Client: The target is an ArsR family transcriptional regulator from Sebaldella termitidis: MEQILGEKMINKKEITELAELFKIFSSETRLKILYLLIDTEMCVHDIAKLINMNQSAVSHQLAVLREAHLVRYERKGRVLFYSLKKSYVRKVLTQIIETKNSEVEK

The starting binder is a nanobody: QVQLVESGGGLVQAGDSLRVSCAGSGFTFSRYVMGWFRQAPGKEREFVASITKDGITLYADSVRGRFTISRDNAESMMYLQMNSLKPEDTAVYYCAALRRGTGYLDSPEGYAYWGQGTQVTVSS

Predicted complex (target, then binder):
Amino acid sequence: MEQILGEKMINKKEITELAELFKIFSSETRLKILYLLIDTEMCVHDIAKLINMNQSAVSHQLAVLREAHLVRYERKGRVLFYSLKKSYVRKVLTQIIETKNSEVEK
Amino acid sequence: QVQLVESGGGLVQAGDSLRVSCAGSGFTFSRYVMGWFRQAPGKEREFVASITKDGITLYADSVRGRFTISRDNAESMMYLQMNSLKPEDTAVYYCAALRRGTGYLDSPEGYAYWGQGTQVTVSS
């Protein structure tokens, strides 16, 4: 397979995994949740309040993100706190936003 | 010693604006979620607004669109700009800091440090 991204060859499995990742990012709701978690851990109650959704709906979205290995949780007392699992998620989200803002403000 | 000191309360007319401030000392202000709560005579203390260390804000429905919370971490200050004040906004306003690692931004039980309060009175 010829190089597609920079100097590294990318195989069919990597392309498929990348495509699935972008399907996860295609949801406005999931992006809002990921944005809230960039530098902060949060429980379902606070996420739900911040994005104006009921807790059940937020919990379902967090389960999708967790199954995709994008978020994790830690129990602190009786409360589960969610945070980003992968450092690259933070980098991807901040880079896209920063690049977009720079081009608009030019 | 942790201290939160509110200031800027007073008596105003319905429709007026007022800005209250909270000065924090004795802790690393920038590491805390900060909140405003209020208590009217004979009522339970209620949530008004909170702001995370990264500037994400949450408002009670009764104040959304009229009140604006902000913070200045360099000066260890938090502010509440209150516009279009109504008589039902009359209360003692409290500054509070959320215990680190605690959720429920709109619940007083998680807040570890509290100010003494500043009185806001809105006459009709």
């Amino acid at each position: 397979m010829e190089q597609i991204l920079g100097e590294k060859m990318i195989n069919k499995k990597e392309i498929t995994e990348l495509a699935e990742l972008f399907k996860i990012f295609s949801s406005e709701t999931r992006l809002k949740i990921l944005y809230l978690l960039i530098d902060t851990e949060m429980c379902v109650h606070d996420i739900a309040k911040l994005i104006n959704m009921n807790q059940s709906a937020v919990s379902h979205q967090l389960a999708v993100l967790r199954e995709a290995h994008l978020v994790r949780y830690e129990r602190k007392g009786r409360v589960l706190f969610y945070s980003l699992k992968k450092s690259y998620v933070r980098k991807v989200l901040t880079q896209i936003i920063e690049t977009k803002n720079s081009e608009v403000e030019k | 010693q942790v201290q939160l000191v509110e200031s800027g309360g007073g008596l105003v007319q319905a429709g007026d604006s007022l800005r209250v401030s909270c000065a924090g000392s004795g802790f690393t202000f920038s590491r805390y979620v900060m909140g405003w709560f209020r208590q009217a005579p004979g009522k339970e203390r209620e949530f008004v607004a909170s702001i995370t260390k990264d500037g994400i804000t949450l408002y009670a429905d009764s104040v959304r669109g009229r009140f604006t919370i902000s913070r200045d971490n360099a000066e260890s200050m938090m502010y509440l700009q209150m516009n279009s004040l109504k008589p039902e906004d009359t209360a003692v306003y409290y500054c509070a800091a959320l215990r680190r690692g605690t959720g429920y931004l709109d619940s007083p039980e998680g807040y570890a440090y509290w100010g003494q309060g500043t009185q806001v009175t809105v006459s009709s």

How does it sit?

Consultant: Every structure and outcome here comes from computation, not experiment. Numbering is sequential along each chain, not an antibody scheme.

In the binder's CDR2, Lys53 hydrogen-bonds to the backbone of target Asp39, and Asp54 lies near that same acidic residue. Ile56 rests against target Leu36 and Leu50, and Leu58 against Lys49 and Leu50.

In CDR3, Tyr104 lies against target Cys43, His45 and Val79, and the backbones of Tyr104 and Leu105 hydrogen-bond to target Asp46. Binder Asp106, though close to Asp46's like charge, hydrogen-bonds to target His45 and forms a salt bridge with Lys49.

Client: Taking that as the working design, how would you classify the binder mutation Gly101Trp: enhancing, neutral or detrimental?

Consultant: Strongly detrimental, by prediction. Gly101 in CDR3 only grazes target Glu41, Lys76 and Phe81, and with tryptophan there is no reliable pose. The large ring may not fit, or the loop may need glycine's flexibility.

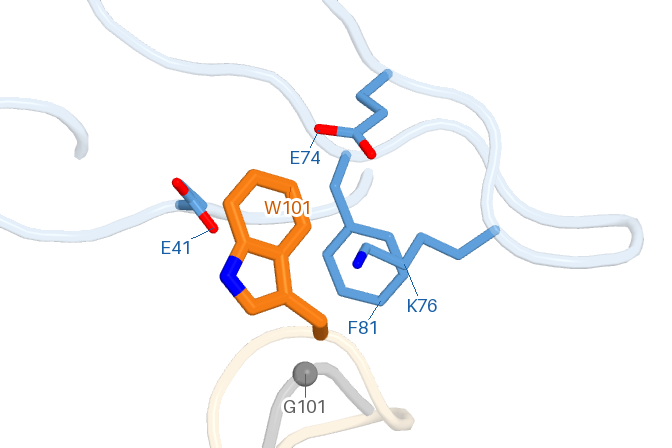
Gly101Trp near target Glu41, Glu74, Lys76 and Phe81, with the old side chain gray, the new one orange and target residues blue. Throughout, dashed lines are the polar contacts of just the one model drawn; the text goes by what most predictions agree on, which may be fewer bonds.

Client: Assume Gly103Pro and Asp106Lys go in together. Is binding predicted to drop?

Consultant: Yes, sharply. Gly103 only brushes target Cys43, Asp46 and Phe81, while Asp106 engages His45 and Lys49. The mutant has no convincing placement. Lysine would put a positive charge beside target Lys49, a plausible cause, but this design cannot separate the two mutations.

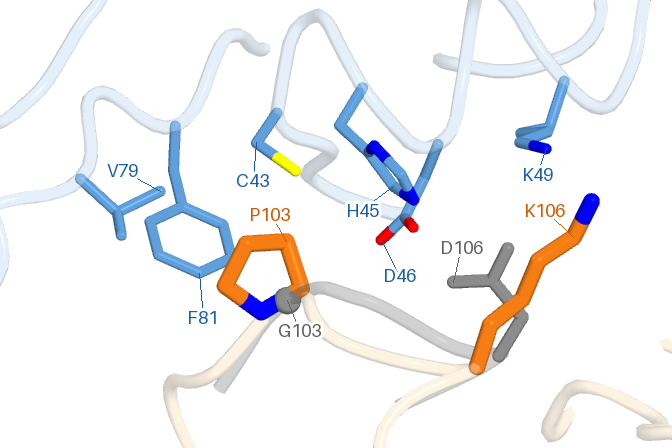
Gly103Pro and Asp106Lys laid onto the earlier pose, with target Cys43, His45, Asp46, Lys49, Val79 and Phe81.

Client: True or false: Thr52Val with Lys53Leu would boost affinity.

Consultant: True, predicted affinity rises greatly. In CDR2, Thr52 has no lasting contact, whereas Val52 packs against target Thr40 and Met42. Leu53 trades lysine's hydrogen bond for packing against Asp39 and Thr40. Binder Ile56 now reaches Met42, and Asp54 no longer crowds target Asp39, although Tyr104 loses its backbone bond to Asp46.

This target loop seems to suit nonpolar neighbors, but neither mutation can take sole credit. Both enter the working design.

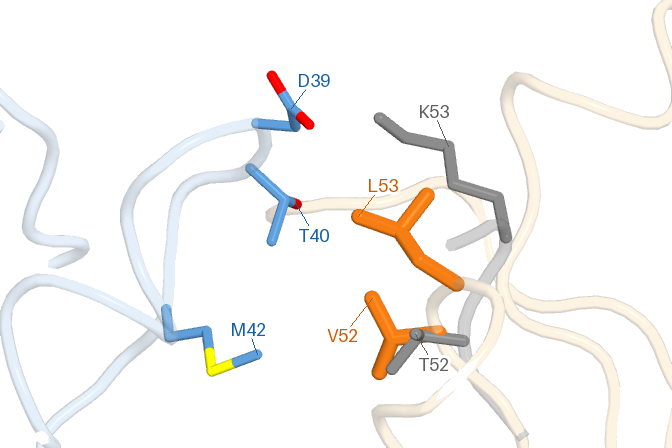
Thr52Val and Lys53Leu beside target Asp39, Thr40 and Met42.

Client: Is a version with Val52Thr and Arg99Pro a better binder than the working design?

Consultant: No, it is predicted to be poorer. Threonine swaps one of valine's methyl groups for a hydroxyl, loses target Thr40 and scarcely reaches Met42. Binder Ile56 also loses Met42, and Asp54 returns near target Asp39, though Asp106 adds packing against His45. Position 99 in CDR3 has no steady contact either way. Lost packing is a likely cause, but proline could also disturb the loop.

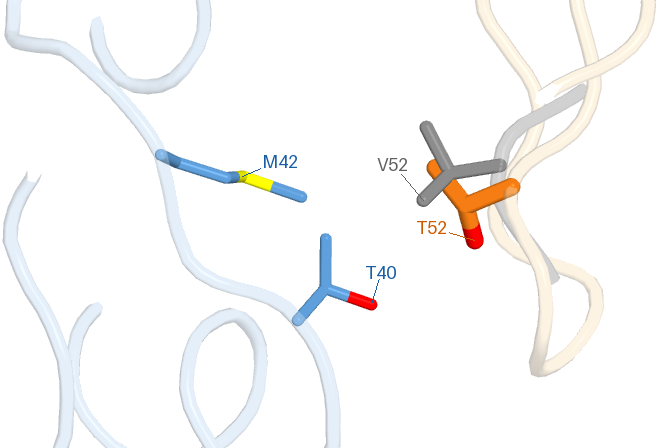
Val52Thr beside target Thr40 and Met42.

Client: I'm tempted to drop Val52Met from the panel. Would I miss a better binder?

Consultant: No, predicted binding declines steeply. Methionine touches target Thr40 and Met42 just as valine does, but binder Ile56 loses Met42. The longer chain may get in its neighbor's way, which suggests position 52 needs to be compact as well as nonpolar.

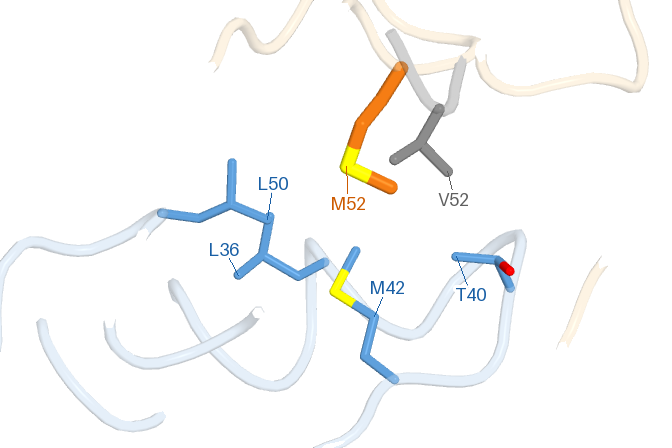
Val52Met among target Leu36, Thr40, Met42 and Leu50.

Client: How would you classify Gly55Arg?

Consultant: Enhancing, in the prediction. Gly55 in CDR2 makes no consistent contact. Arginine lies against target Tyr35 and hydrogen-bonds to the backbones of Tyr35 and Ile38. Where a helix gives way to a loop, as here, exposed carbonyl oxygens can suit arginine's hydrogen-bond donors. The working design now carries Val52, Leu53 and Arg55.

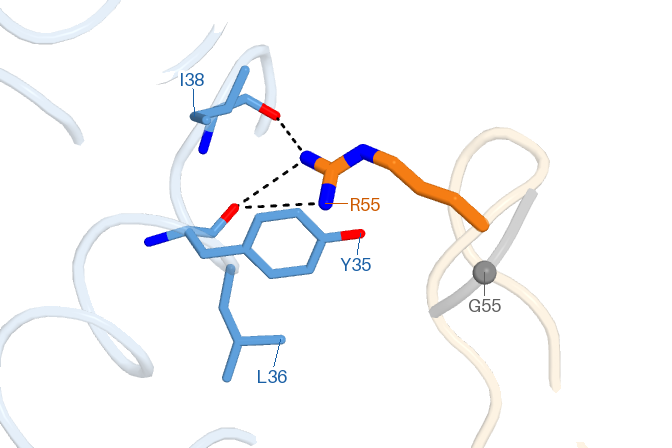
Gly55Arg beside target Tyr35, Leu36 and Ile38.

Client: Suppose Asp106Ser is introduced. Does predicted binding fall?

Consultant: Yes, a long way. Aspartate bonds to target His45 and pairs with Lys49, while the serine design has no dependable pose. Serine removes the like-charge encounter with target Asp46, but it cannot form a salt bridge, which apparently matters more.

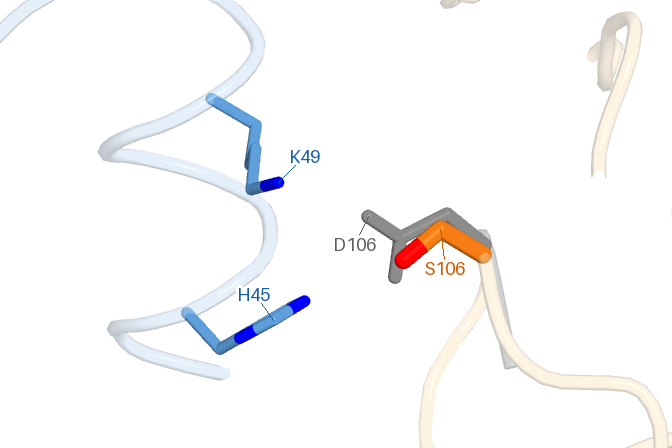
Asp106Ser laid onto the earlier pose, with target His45 and Lys49.

Client: True or false: Pro108Leu would raise affinity.

Consultant: False, predicted affinity stays level. Neither residue keeps contact with the target at this CDR3 position, so leucine's nonpolar surface has no partner. The working design keeps proline.

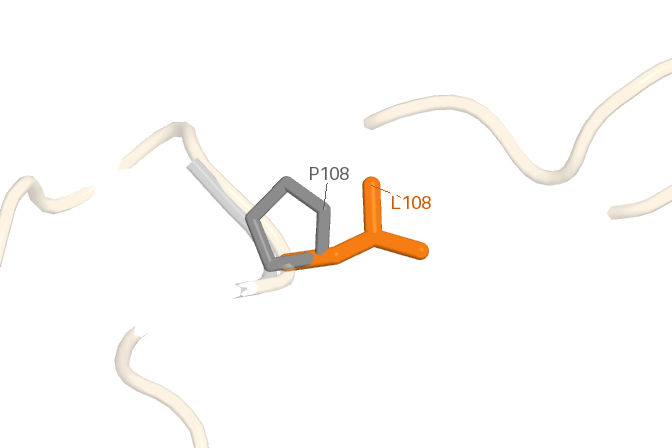
Pro108Leu, with no target residue close enough to draw.

Client: Does Ser107Tyr with Ala112Val beat the working design?

Consultant: No, they are predicted to be on par. Neither original CDR3 residue holds a target contact. Tyr107 reaches target His45, while Val112 stays off the interface. The new ring contact brings no evident gain, and neither mutation is kept.

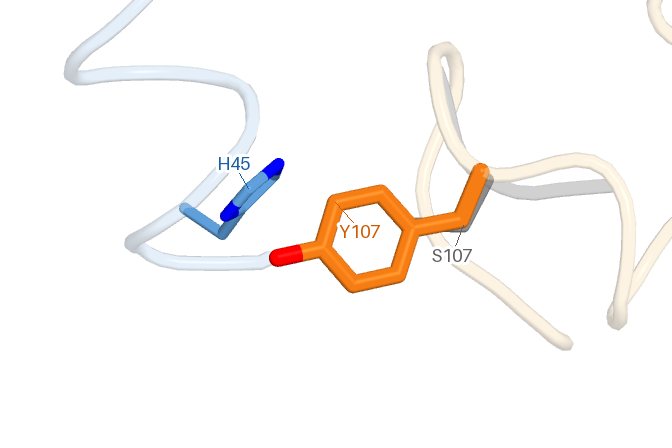
Ser107Tyr beside target His45.

Client: If I leave out Leu53Arg with Arg100His, do I lose a better binder?

Consultant: No, binding is expected to be far weaker. Leu53 packs against target Asp39 and Thr40, whereas Arg53 forms a salt bridge with Asp39 and leans on Tyr35 and Ile38. In CDR3, Arg100 only skims target Asp39, Thr40 and Glu41, while His100 packs against Thr40.

Binder Val52 and Leu105 gain target Leu50, and Ile56 gains Tyr35. But Val52 loses Thr40, and Arg55 loses its bonds to the Tyr35 and Ile38 backbones. The two CDR2 arginines may compete for one spot, though His100 could share the blame.

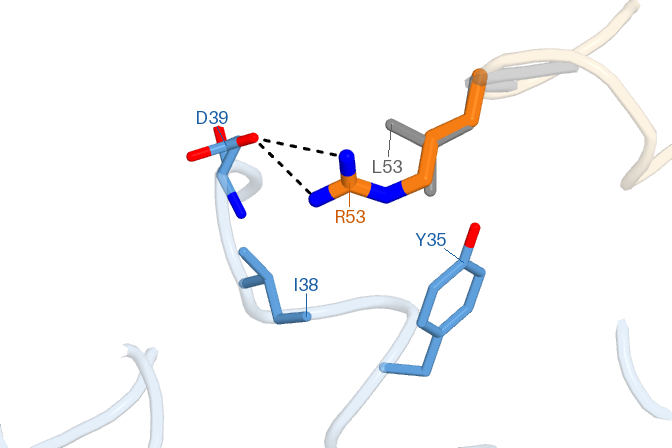
Leu53Arg, with the old binder laid onto the new pose, beside target Tyr35, Ile38 and Asp39.

Client: Is Asp54Glu with Ser107Tyr enhancing, neutral or detrimental?

Consultant: Neutral, as modelled. Position 54 in CDR2 keeps its negative charge and has no stable contact before or after. Tyr107 again meets target His45, which serine does not. The working design is unchanged.

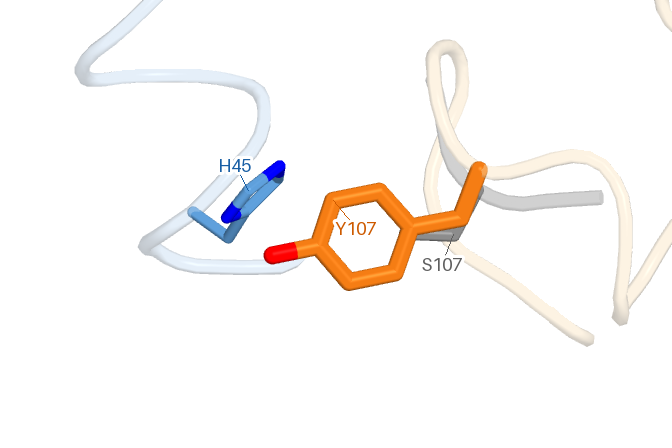
Ser107Tyr next to target His45.

Client: Assume Arg99Lys is made. Is binding predicted to weaken?

Consultant: No, it is predicted to hold steady. The positive charge is conserved and neither side chain engages the target, so arginine stays.

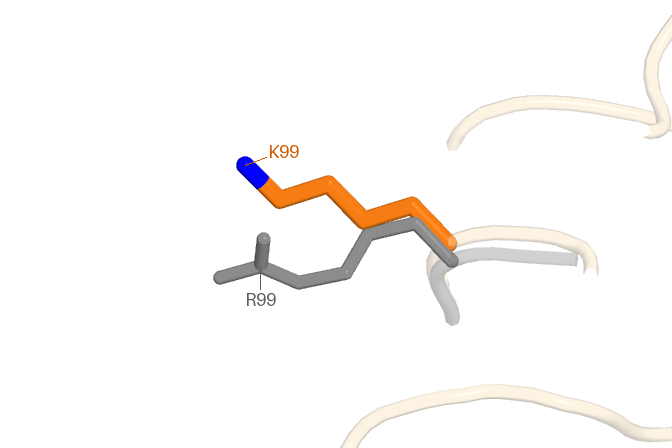
Arg99Lys, with no target residue near enough to draw.

Client: True or false: combining Ser107Tyr and Pro108Leu would increase affinity.

Consultant: False, computed affinity is about the same. Tyr107 adds its contact with target His45, position 108 remains out of reach, and binder Gly101 gains a backbone hydrogen bond to target Glu41. The contacts don't explain why this brings no benefit. The pair is not kept.

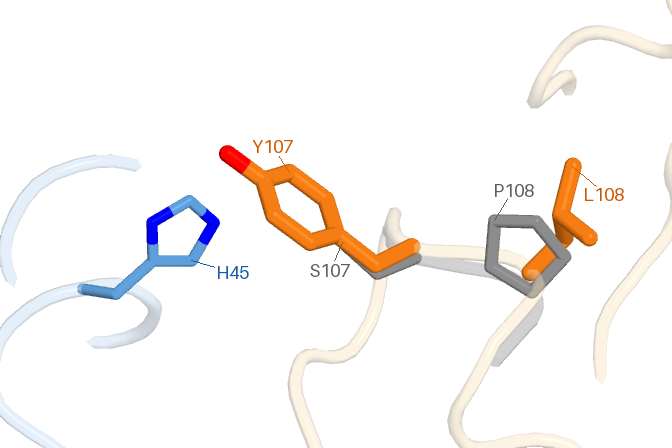
Ser107Tyr and Pro108Leu, with target His45.

Client: Is Ser107Tyr alone better than the working design?

Consultant: No, the predictions put them level. The ring's contact with target His45 and the bond from binder Gly101 to target Glu41 both appear again. Binder Tyr104 and Asp106 already engage His45, so another partner may add little. Serine stays.

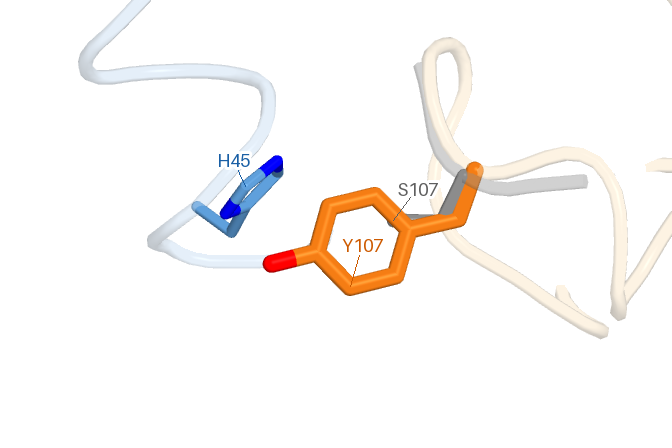
Ser107Tyr on its own, beside target His45.

Client: Would skipping Gly103Pro alone mean missing a better binder?

Consultant: No, it is predicted to bind about as well. Glycine lightly touches target Asp46 and Phe81, while proline packs against Val79 and Phe81. However, binder Tyr104 loses Val79 and Val52 loses target Thr40, so gains and losses may cancel. Glycine stays. Proline being tolerated here points to Asp106Lys as the trouble in the earlier pair, although CDR2 differs between those designs.

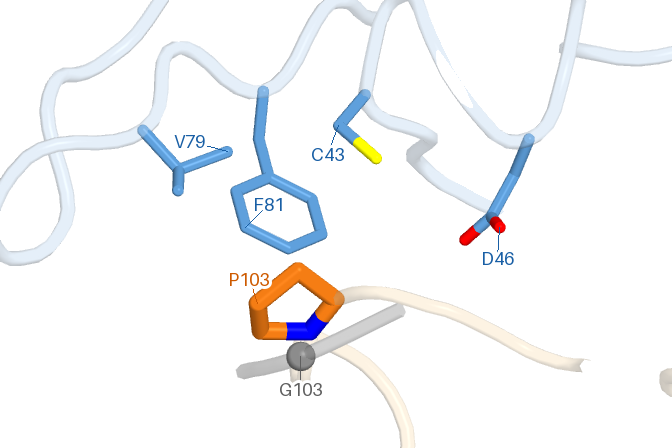
Gly103Pro among target Cys43, Asp46, Val79 and Phe81.

Client: Where would you class Asp106Phe?

Consultant: As severely detrimental, by prediction. Phenylalanine cannot reproduce aspartate's hydrogen bond to target His45 or its salt bridge with Lys49, and no trustworthy pose emerges. Designs with lysine, serine or phenylalanine here all lose their pose, suggesting that the carboxylate is what counts.

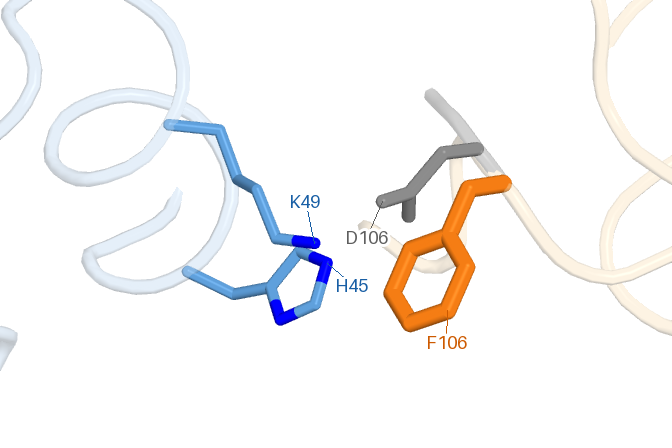
Asp106Phe laid onto the earlier pose, with target His45 and Lys49.

Client: Which design is best overall?

Consultant: The one carrying Thr52Val, Lys53Leu and Gly55Arg. It is predicted to bind far better than the start, with a confidently modelled interface: QVQLVESGGGLVQAGDSLRVSCAGSGFTFSRYVMGWFRQAPGKEREFVASIVLDRITLYADSVRGRFTISRDNAESMMYLQMNSLKPEDTAVYYCAALRRGTGYLDSPEGYAYWGQGTQVTVSS

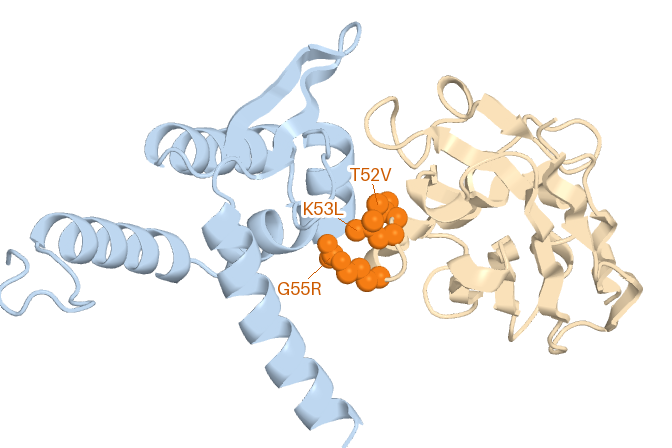
The final complex, with the target pale blue, the binder pale orange and side chains that differ from the start as orange spheres.

Client: What does this target want from a binder?

Consultant: In CDR2, the predictions favor compact, nonpolar Val52 against target Thr40 and Met42, together with Leu53 against Asp39 and Thr40. They favor Arg55 bonding to the target backbone at Tyr35 and Ile38. Binder Ile56 and Leu58, never varied, cover target Leu36, Met42, Lys49 and Leu50.

In CDR3, they favor Asp106 facing target His45 and Lys49, and keeping Gly101. Binder Tyr104, against target Cys43, His45 and Val79, and Leu105, against Asp46, complete the interface, though neither is varied.

They argue against losing the acid at binder position 106, tryptophan at 101 and methionine at 52. Less certainly, since each comes paired with another mutation, they disfavor threonine at 52 and arginine at 53 alongside Arg55. The extra contacts from Pro103 or Tyr107 bring no predicted gain.